Side-chain changes in a minibinder against Hcp

Just past a short helix in Hcp, the type VI secretion system tube protein from Verrucomicrobiaceae, a glycine leaves its backbone open to a binding partner. A 77-residue minibinder was modelled against this spot and the neighboring strands. Every structure and binding effect described here was computed, and none was measured.

Target sequence: MFDAYLKIDGIPGECEDKGHEQWIQLLSFSHGVAQLGTNLGGGGNRGSSGKAEHQHFSFTKYVDKASPKLNLHCSNGQNLKKVTVEVCRQVDSRIAYLTYTFEPCLVSSVQIGGSTQGDDRPVEQVSFNYTKVEWKYTEVSKDNTPGGDTMAHWDLSTNTGG

Starting binder: QSVEEILRRVDRDPGMPPVRVYRALKEALARVEREPFSRRELRRFRRLARRVRRRHPKAKDNAEMLLAYIGRAERRQ

Modelled complex:
């Protein structure tokens, strides 16, 4: 069991959880990076290692006070300066063990939906592109104390990372 | 409207309202991600996007993001 939270600089949500006040609480999220090979042909040496695919970051949330601004940014194309995602263990940890940082971001889609038959509130799906991403993993011991961090980043504008 | 036409229109109008520039650059980005383009076309888009970045400073971050995605598409050739 885990909780996920998302912060957009300048666009508060309605989360009341201690440590994540005014964040957006996520119902779900997905992100991935894949390396697509091109060396399956006879030549075998053209650009195969340079074709990393970064997915848009995609998430779902209940409609809240962030929703109008997210729709506006999607409509007008104005960037978000920074988006932070923190994933916390619900049972064992008050410390984020997985953190994404994206900057800048462009909202690529917002979809709102729901049914008055069984749904409590409308849910929206949001996705965004980015120029830079950082992944941070924090080891958390059995006594819920933070351990070491492992970090990596990628910059799509320079095609470099570390 | 082609990606080149979108970018040329923005490039030719340095007084274009920022909201129109943002929308144009977002459309171009989506097209670059979704559609195959030749290496020559991508180089042309890159040259135009650099001029747009210079001529539309309020959209600098949007233009830089488009340039990043054009570069990614060029490397995938």
């Amino acid at each position: 069991m885990f909780d996920a939270y998302l912060k957009i600089d300048g666009i508060p949500g309605e989360c009341e959880d201690k440590g994540h006040e005014q964040w957006i609480q996520l119902l779900s999220f997905s992100h991935g990076v894949a390396q697509l090979g091109t060396n399956l042909g006879g030549g075998g040496n053209r650009g195969s290692s340079g074709k990393a695919e970064h997915q848009h970051f995609s998430f779902t949330k209940y409609v809240d006070k962030a929703s109008p601004k997210l729709n506006l940014h999607c409509s007008n194309g104005q960037n978000l300066k920074k988006v932070t995602v923190e994933v916390c263990r619900q049972v064992d940890s008050r410390i984020a063990y997985l953190t994404y940082t994206f900057e800048p971001c462009l909202v690529s889609s917002v979809q709102i939906g729901g049914s008055t038959q069984g749904d409590d509130r409308p849910v929206e799906q949001v996705s965004f592109n980015y120029t830079k991403v950082e992944w941070k993993y924090t080891e958390v011991s059995k006594d819920n104390t933070p351990g070491g961090d492992t970090m990596a980043h990628w910059d799509l504008s320079t095609n470099t990372g570390g | 409207q082609s990606v080149e036409e979108i970018l040329r229109r923005v490039d030719r109008d340095p007084g274009m309202p920022p909201v129109r520039v943002y929308r144009a650059l977002k459309e171009a980005l989506a097209r670059v991600e979704r559609e195959p383009f030749s290496r020559r076309e991508l180089r042309r888009f890159r040259r135009l996007a650099r001029r747009v970045r210079r001529r539309h400073p309020k959209a600098k971050d949007n233009a830089e993001m488009l340039l990043a995605y054009i570069g990614r598409a060029e490397r995938r050739q």

The binder's helix 2 lay against that glycine, G77, while helix 4 ran across the target's L106, Y130 and L156. Each variant was made from the baseline, the best design so far, and compared with it. Changes always refer to binder residues.

R9A/Y22W altered R9 in helix 1, which had no steady target contact, and Y22 in helix 2, which rested on the target's G77 and Q78. The variant was a far better predicted binder and became the baseline. A9 made no steady contact either, while W22 also reached the target's N76. The broader ring may cover this loop more fully, though neither change was tested alone.

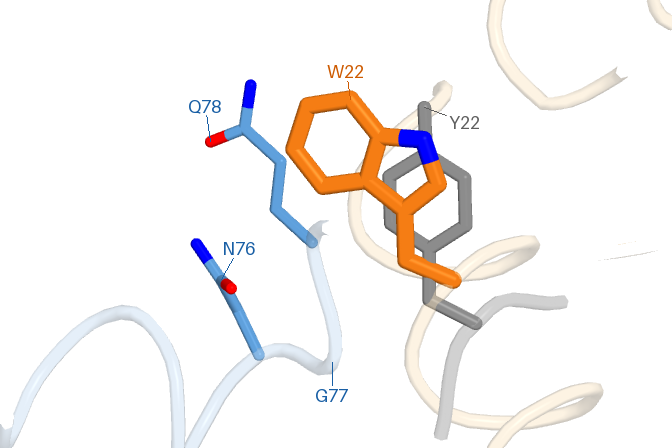
Y22W beside target N76, G77 and Q78, with the old side chain gray, the new one orange and target residues blue. These views use one predicted model apiece and draw its polar contacts as dashes; the description keeps to bonds found in a majority of the models.

E33Q removed the charge from a helix 2 glutamate that hydrogen-bonded to the target's H56. Predicted binding was about the same, and the baseline stayed. Glutamine bonded to the target's H56 and N129, suggesting that a neutral polar group can serve here.

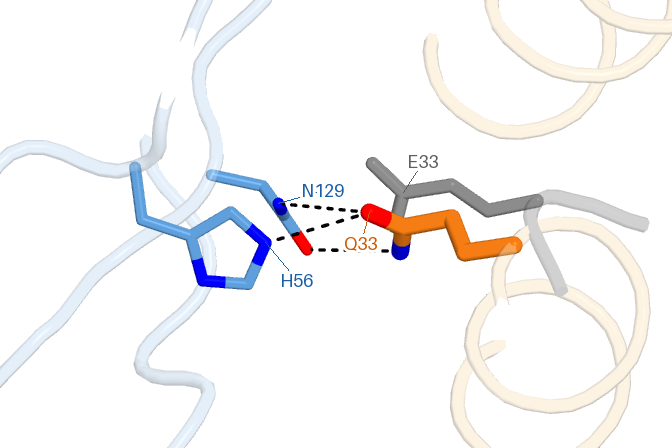
E33Q with target H56 and N129.

Y69W/R75Y changed two helix 4 residues. Y69 lay against the target's N129 and L156 and hydrogen-bonded to its Y130 backbone, while R75 bonded to its L156 backbone and touched N159. The result was a much poorer predicted binder. W69 only grazed the target's N129 and Y130, and Y75 moved to its K51. Tryptophan may have fitted the tyrosine's space badly.

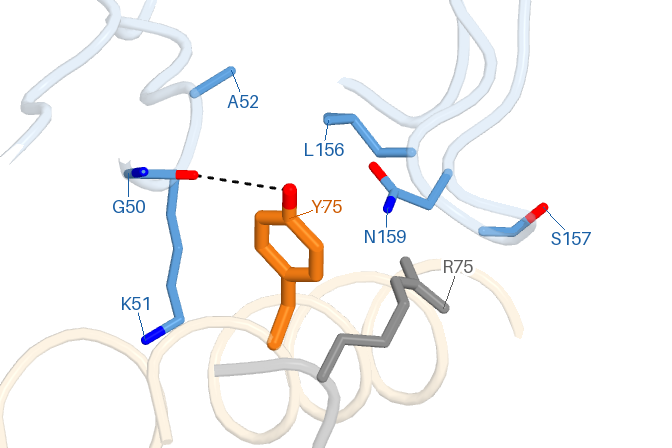
R75Y near target K51, L156 and N159.

R75S shortened the same arginine, which reached the target's L156 and N159. It made a comparable predicted binder and was not kept. Serine touched the target's K51, as did the binder's G71 and R72, so the arginine's contacts appeared replaceable.

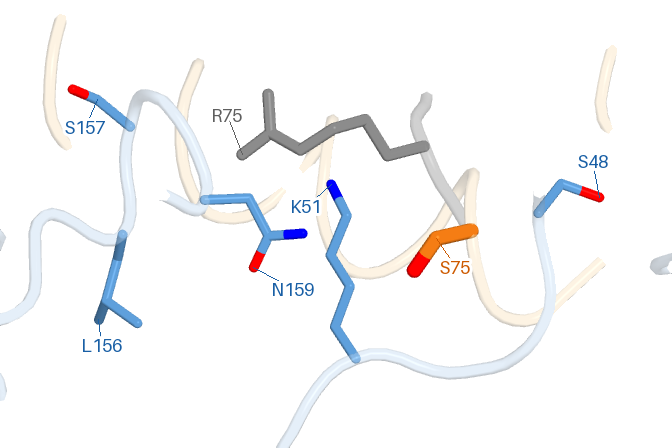
R75S near target K51, L156 and N159.

In K26R/D61A, the helix 2 lysine had hydrogen-bonded to the target's C74 and V107 backbone and touched G77 and L106. D61, in helix 4, had formed a salt bridge with the target's K81. This pair gave a poorer predicted binder. R26 added a bond to the target's S108 backbone but left L106, and A61 merely brushed its N79. The lost charge pair may have outweighed the extra bond.

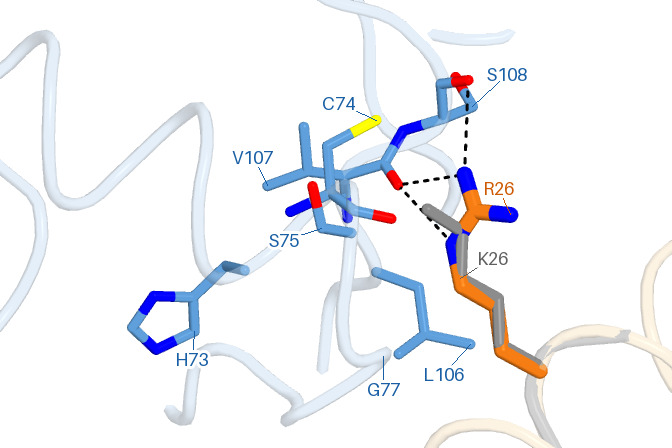
K26R among target C74, G77, L106, V107 and S108.

W22R replaced the ring covering the target's N76, G77 and Q78. A poorer predicted binder resulted. Arginine kept the latter two contacts but missed N76, and the binder's K26 lost touch with the target's G77. A broad, flat ring probably suits this loop better than a flexible, charged chain.

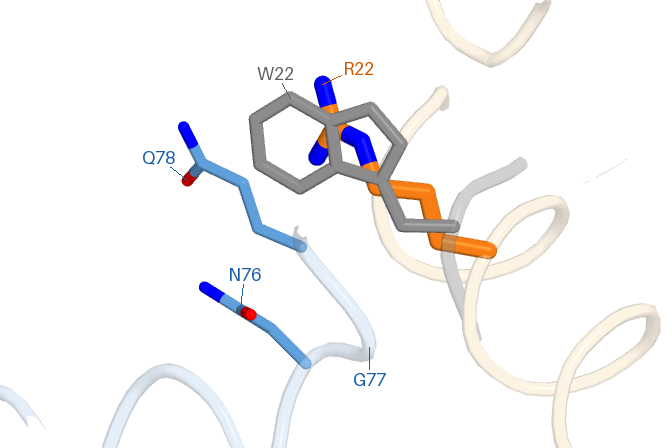
W22R beside target N76, G77 and Q78.

R23L/R76N exchanged R23 in helix 2, which touched the target's N76 and shared a backbone hydrogen bond with it, and R76 in helix 4, which paired with the target's E53. The variant was a far poorer predicted binder. L23 kept the contact without the bond, and the binder's new asparagine rested on the target's K51. Losing the salt bridge plausibly contributed.

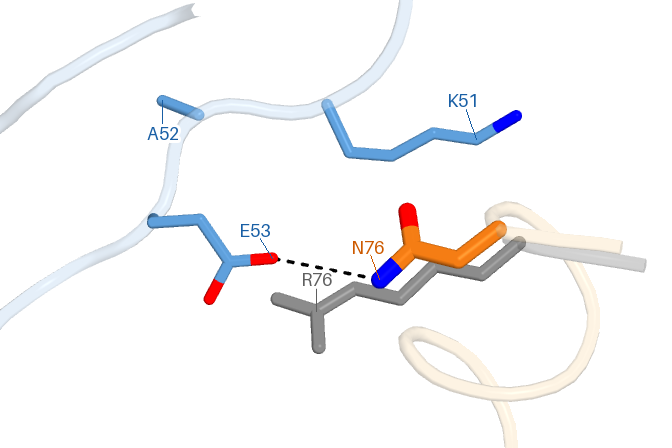
R76N near target K51 and E53.

D61H/N62Q altered the aspartate paired with the target's K81 and the adjacent asparagine, which bonded to the target's G77 backbone and touched N79. Together they made a much poorer predicted binder. Q62 preserved both contacts, whereas H61 traded the salt bridge for a backbone bond to the target's N79. The missing negative charge was one possible cause, and the longer glutamine another.

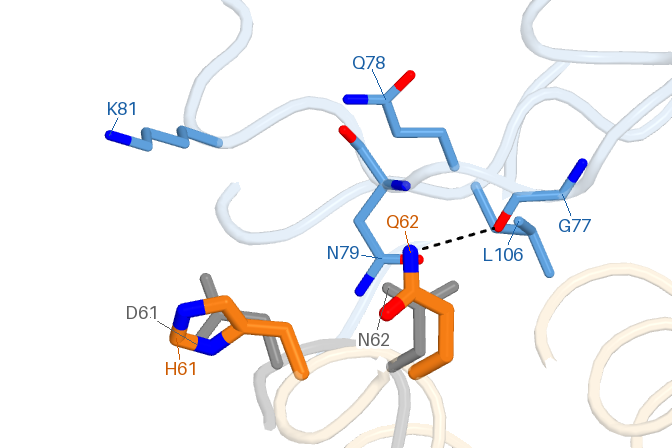
D61H and N62Q near target G77, N79 and K81.

Y69H/R75Q returned to the tyrosine bonded to the target's Y130 backbone and the arginine bonded to its L156 backbone. The variant was neither a better nor a poorer predicted binder, so the baseline remained. H69 hydrogen-bonded to the target's N129, and Q75 touched its K51. A smaller ring with its own polar partner could apparently stand in for tyrosine.

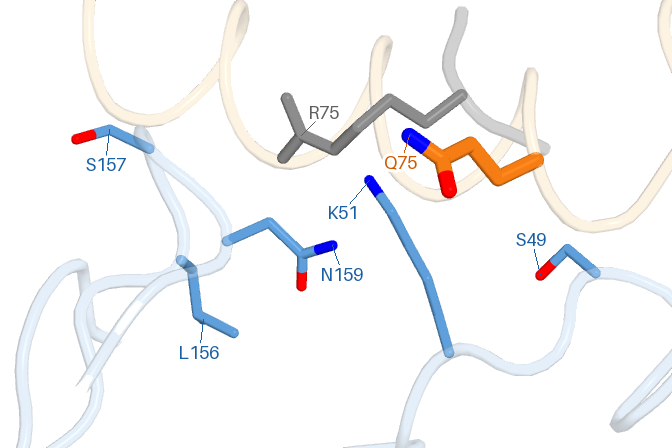
R75Q near target K51, L156 and N159.

K26N shortened the lysine that reached the target's C74 and V107 backbone. This was a far poorer predicted binder, and it could not be placed on the target with confidence. Lysine's long, positively charged side chain can donate hydrogen bonds to several carbonyl oxygens at once, and asparagine was probably too short to take over.

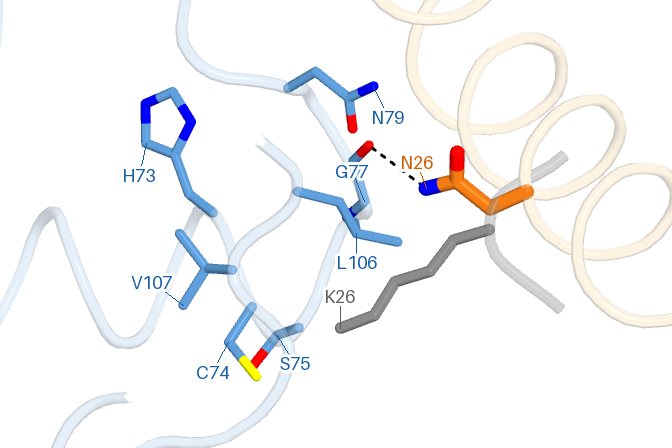
K26N near target C74, G77, L106 and V107.

R72M replaced a helix 4 arginine that formed a salt bridge with the target's E53 and leaned on its L156. The change yielded a better predicted binder, which became the baseline. Methionine kept the leucine contact, and the binder's A68 and D61 gained contacts with the target's L156 and P104, respectively. A nonpolar chain likely suited the leucine, while the binder's R76 still offered E53 a partner.

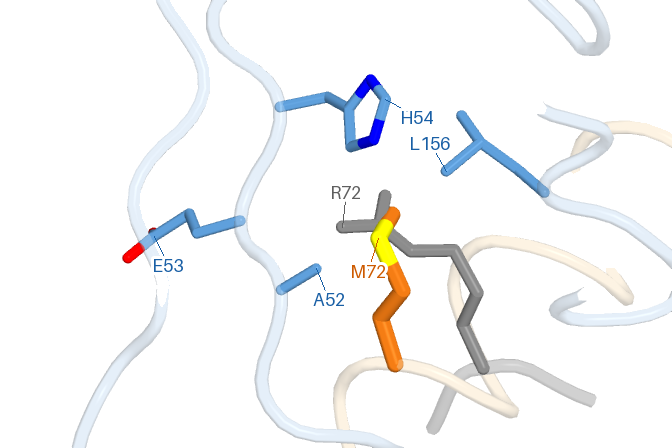
R72M near target E53 and L156.

K26R/L29V combined a change to the lysine bonded to the target's C74 and V107 with one to a helix 2 leucine that skimmed its L106 and N129. It was a much poorer predicted binder. R26 bonded to the target's C74 and S108, V29 grazed only N129, and the binder's Y69 lost its backbone bond. Arginine's bulk or valine's shorter, branched shape may have shifted the helices.

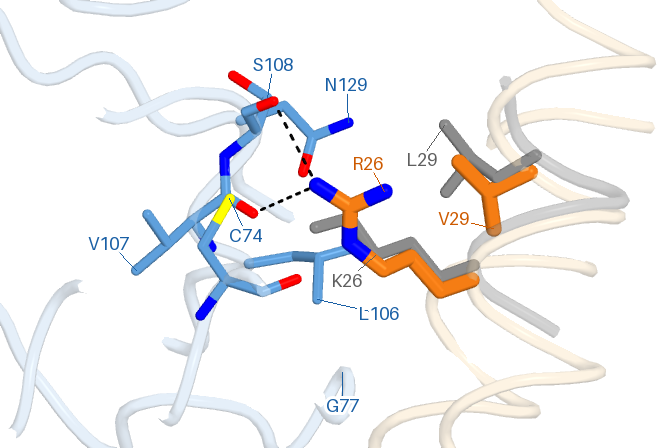
K26R and L29V near target C74, L106, S108 and N129.

K26M/Y69Q changed the lysine and tyrosine that bonded to the target's backbone at C74, V107 and Y130. The outcome was a far poorer predicted binder. M26 lay on the target's G77 and L106 but could not donate hydrogen bonds, and Q69 scarcely reached its N129. Losing both sets of backbone bonds probably loosened the interface.

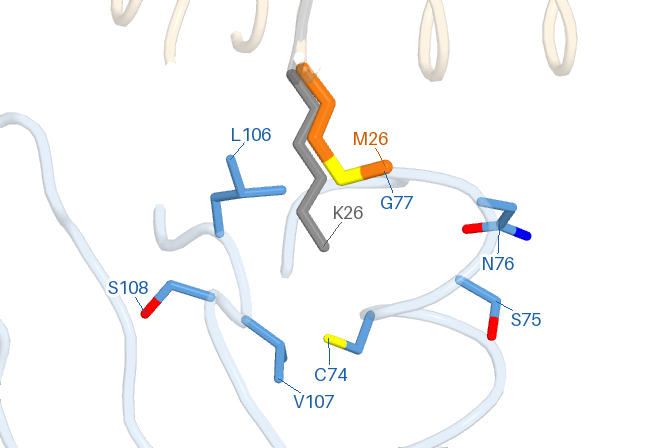
K26M among target C74, G77, L106 and V107.

M65Y/R75H replaced a helix 4 methionine nestled among the target's P104, C105, L106 and Y130, along with R75, now against the target's G50 and N159. The pair made a far poorer predicted binder. Y65 additionally touched the target's N79 and T131, and H75 moved to its T158. However, the binder's K26 lost its bond to the target's C74, suggesting that the rigid tyrosine ring crowded helix 2 away.

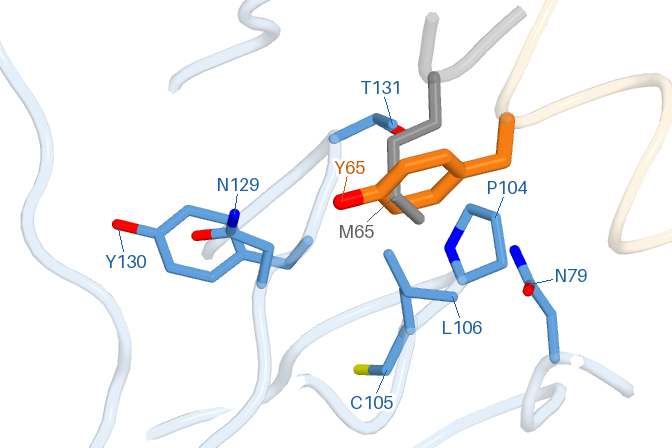
M65Y among target P104, C105, L106 and Y130.

K26R/R76L altered the lysine bonded to the target's C74 and V107 and the arginine paired with its E53. This variant was a poorer predicted binder. R26 kept both bonds and added one to the target's S108, while L76 settled on its L36 and K51. Leaving E53 unpaired may have been costly, although R26 could share the blame.

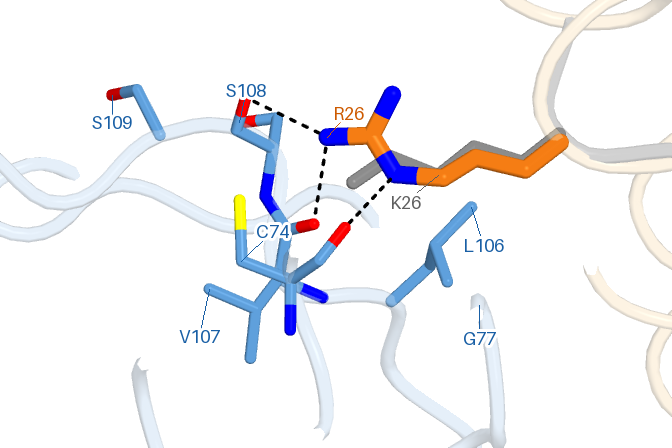
K26R among target C74, L106, V107 and S108.

L29Q put a polar side chain in place of the leucine that lightly touched the target's L106 and N129. It proved a much poorer predicted binder. Glutamine made the same faint contacts, so these did not explain the result. Leucine may help the binder hold its own shape.

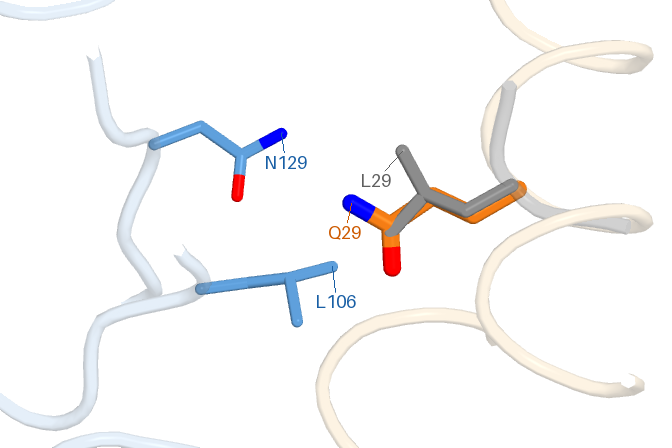
L29Q near target L106 and N129.

Y69F removed only the hydroxyl from the tyrosine that bonded to the target's Y130 backbone and lay against N129 and L156. The variant was a far poorer predicted binder. F69 touched only the target's N129, and the binder's D61 and M65 slipped off the target's P104. Since histidine had been tolerated here, the position seems to need a ring with a well-placed polar group.

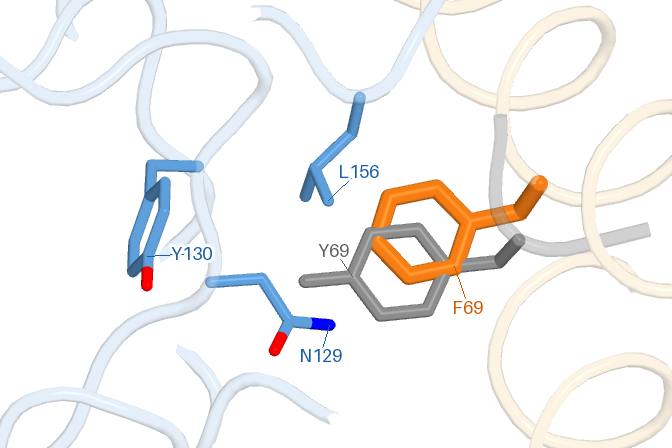
Y69F near target N129, Y130 and L156.

R23L, by itself, replaced the arginine resting on the target's N76. It gave a poorer predicted binder. Leucine touched the same residue, leaving the contacts with no explanation to offer, though a nonpolar group may be ill suited to this polar spot.

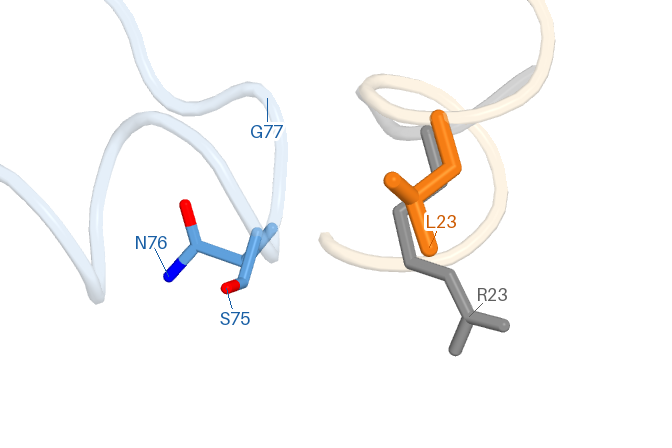
R23L beside target S75, N76 and G77.

The best design overall carried R9A/Y22W/R72M. It was a far better predicted binder than the starting design, with a confidently modelled interface.

Final binder: QSVEEILRAVDRDPGMPPVRVWRALKEALARVEREPFSRRELRRFRRLARRVRRRHPKAKDNAEMLLAYIGMAERRQ

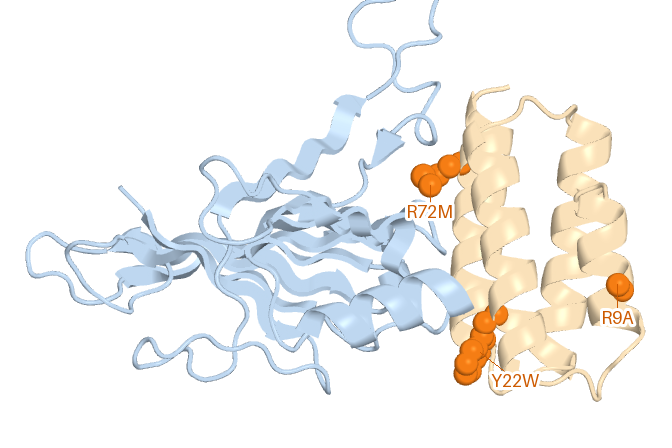
The final complex, with the target pale blue, the binder pale orange and side chains that differ from the start as orange spheres.

Against this target, the predictions favor a binder that satisfies exposed backbone and covers the nearby nonpolar surface. On helix 2, that means lysine at 26 for the target's C74 and V107 backbone, tryptophan at 22 over its N76 to Q78 loop, arginine at 23 and leucine at 29. On helix 4, they favor a ring at 69 that can hydrogen-bond to the target's Y130 or N129, and methionine at 72 against its L156. With less direct evidence, they support methionine at 65, asparagine at 62, and salt bridges from the binder's D61 and R76 to the target's K81 and E53.

Binder positions 33 and 75 tolerated some neutral polar replacements. The predictions argue against shortening K26, stripping the polar group from position 69 or making position 29 polar. They also caution against chasing extra contacts with larger side chains, since every variant with arginine at 26 or tyrosine at 65, always alongside a second change, was a poorer predicted binder.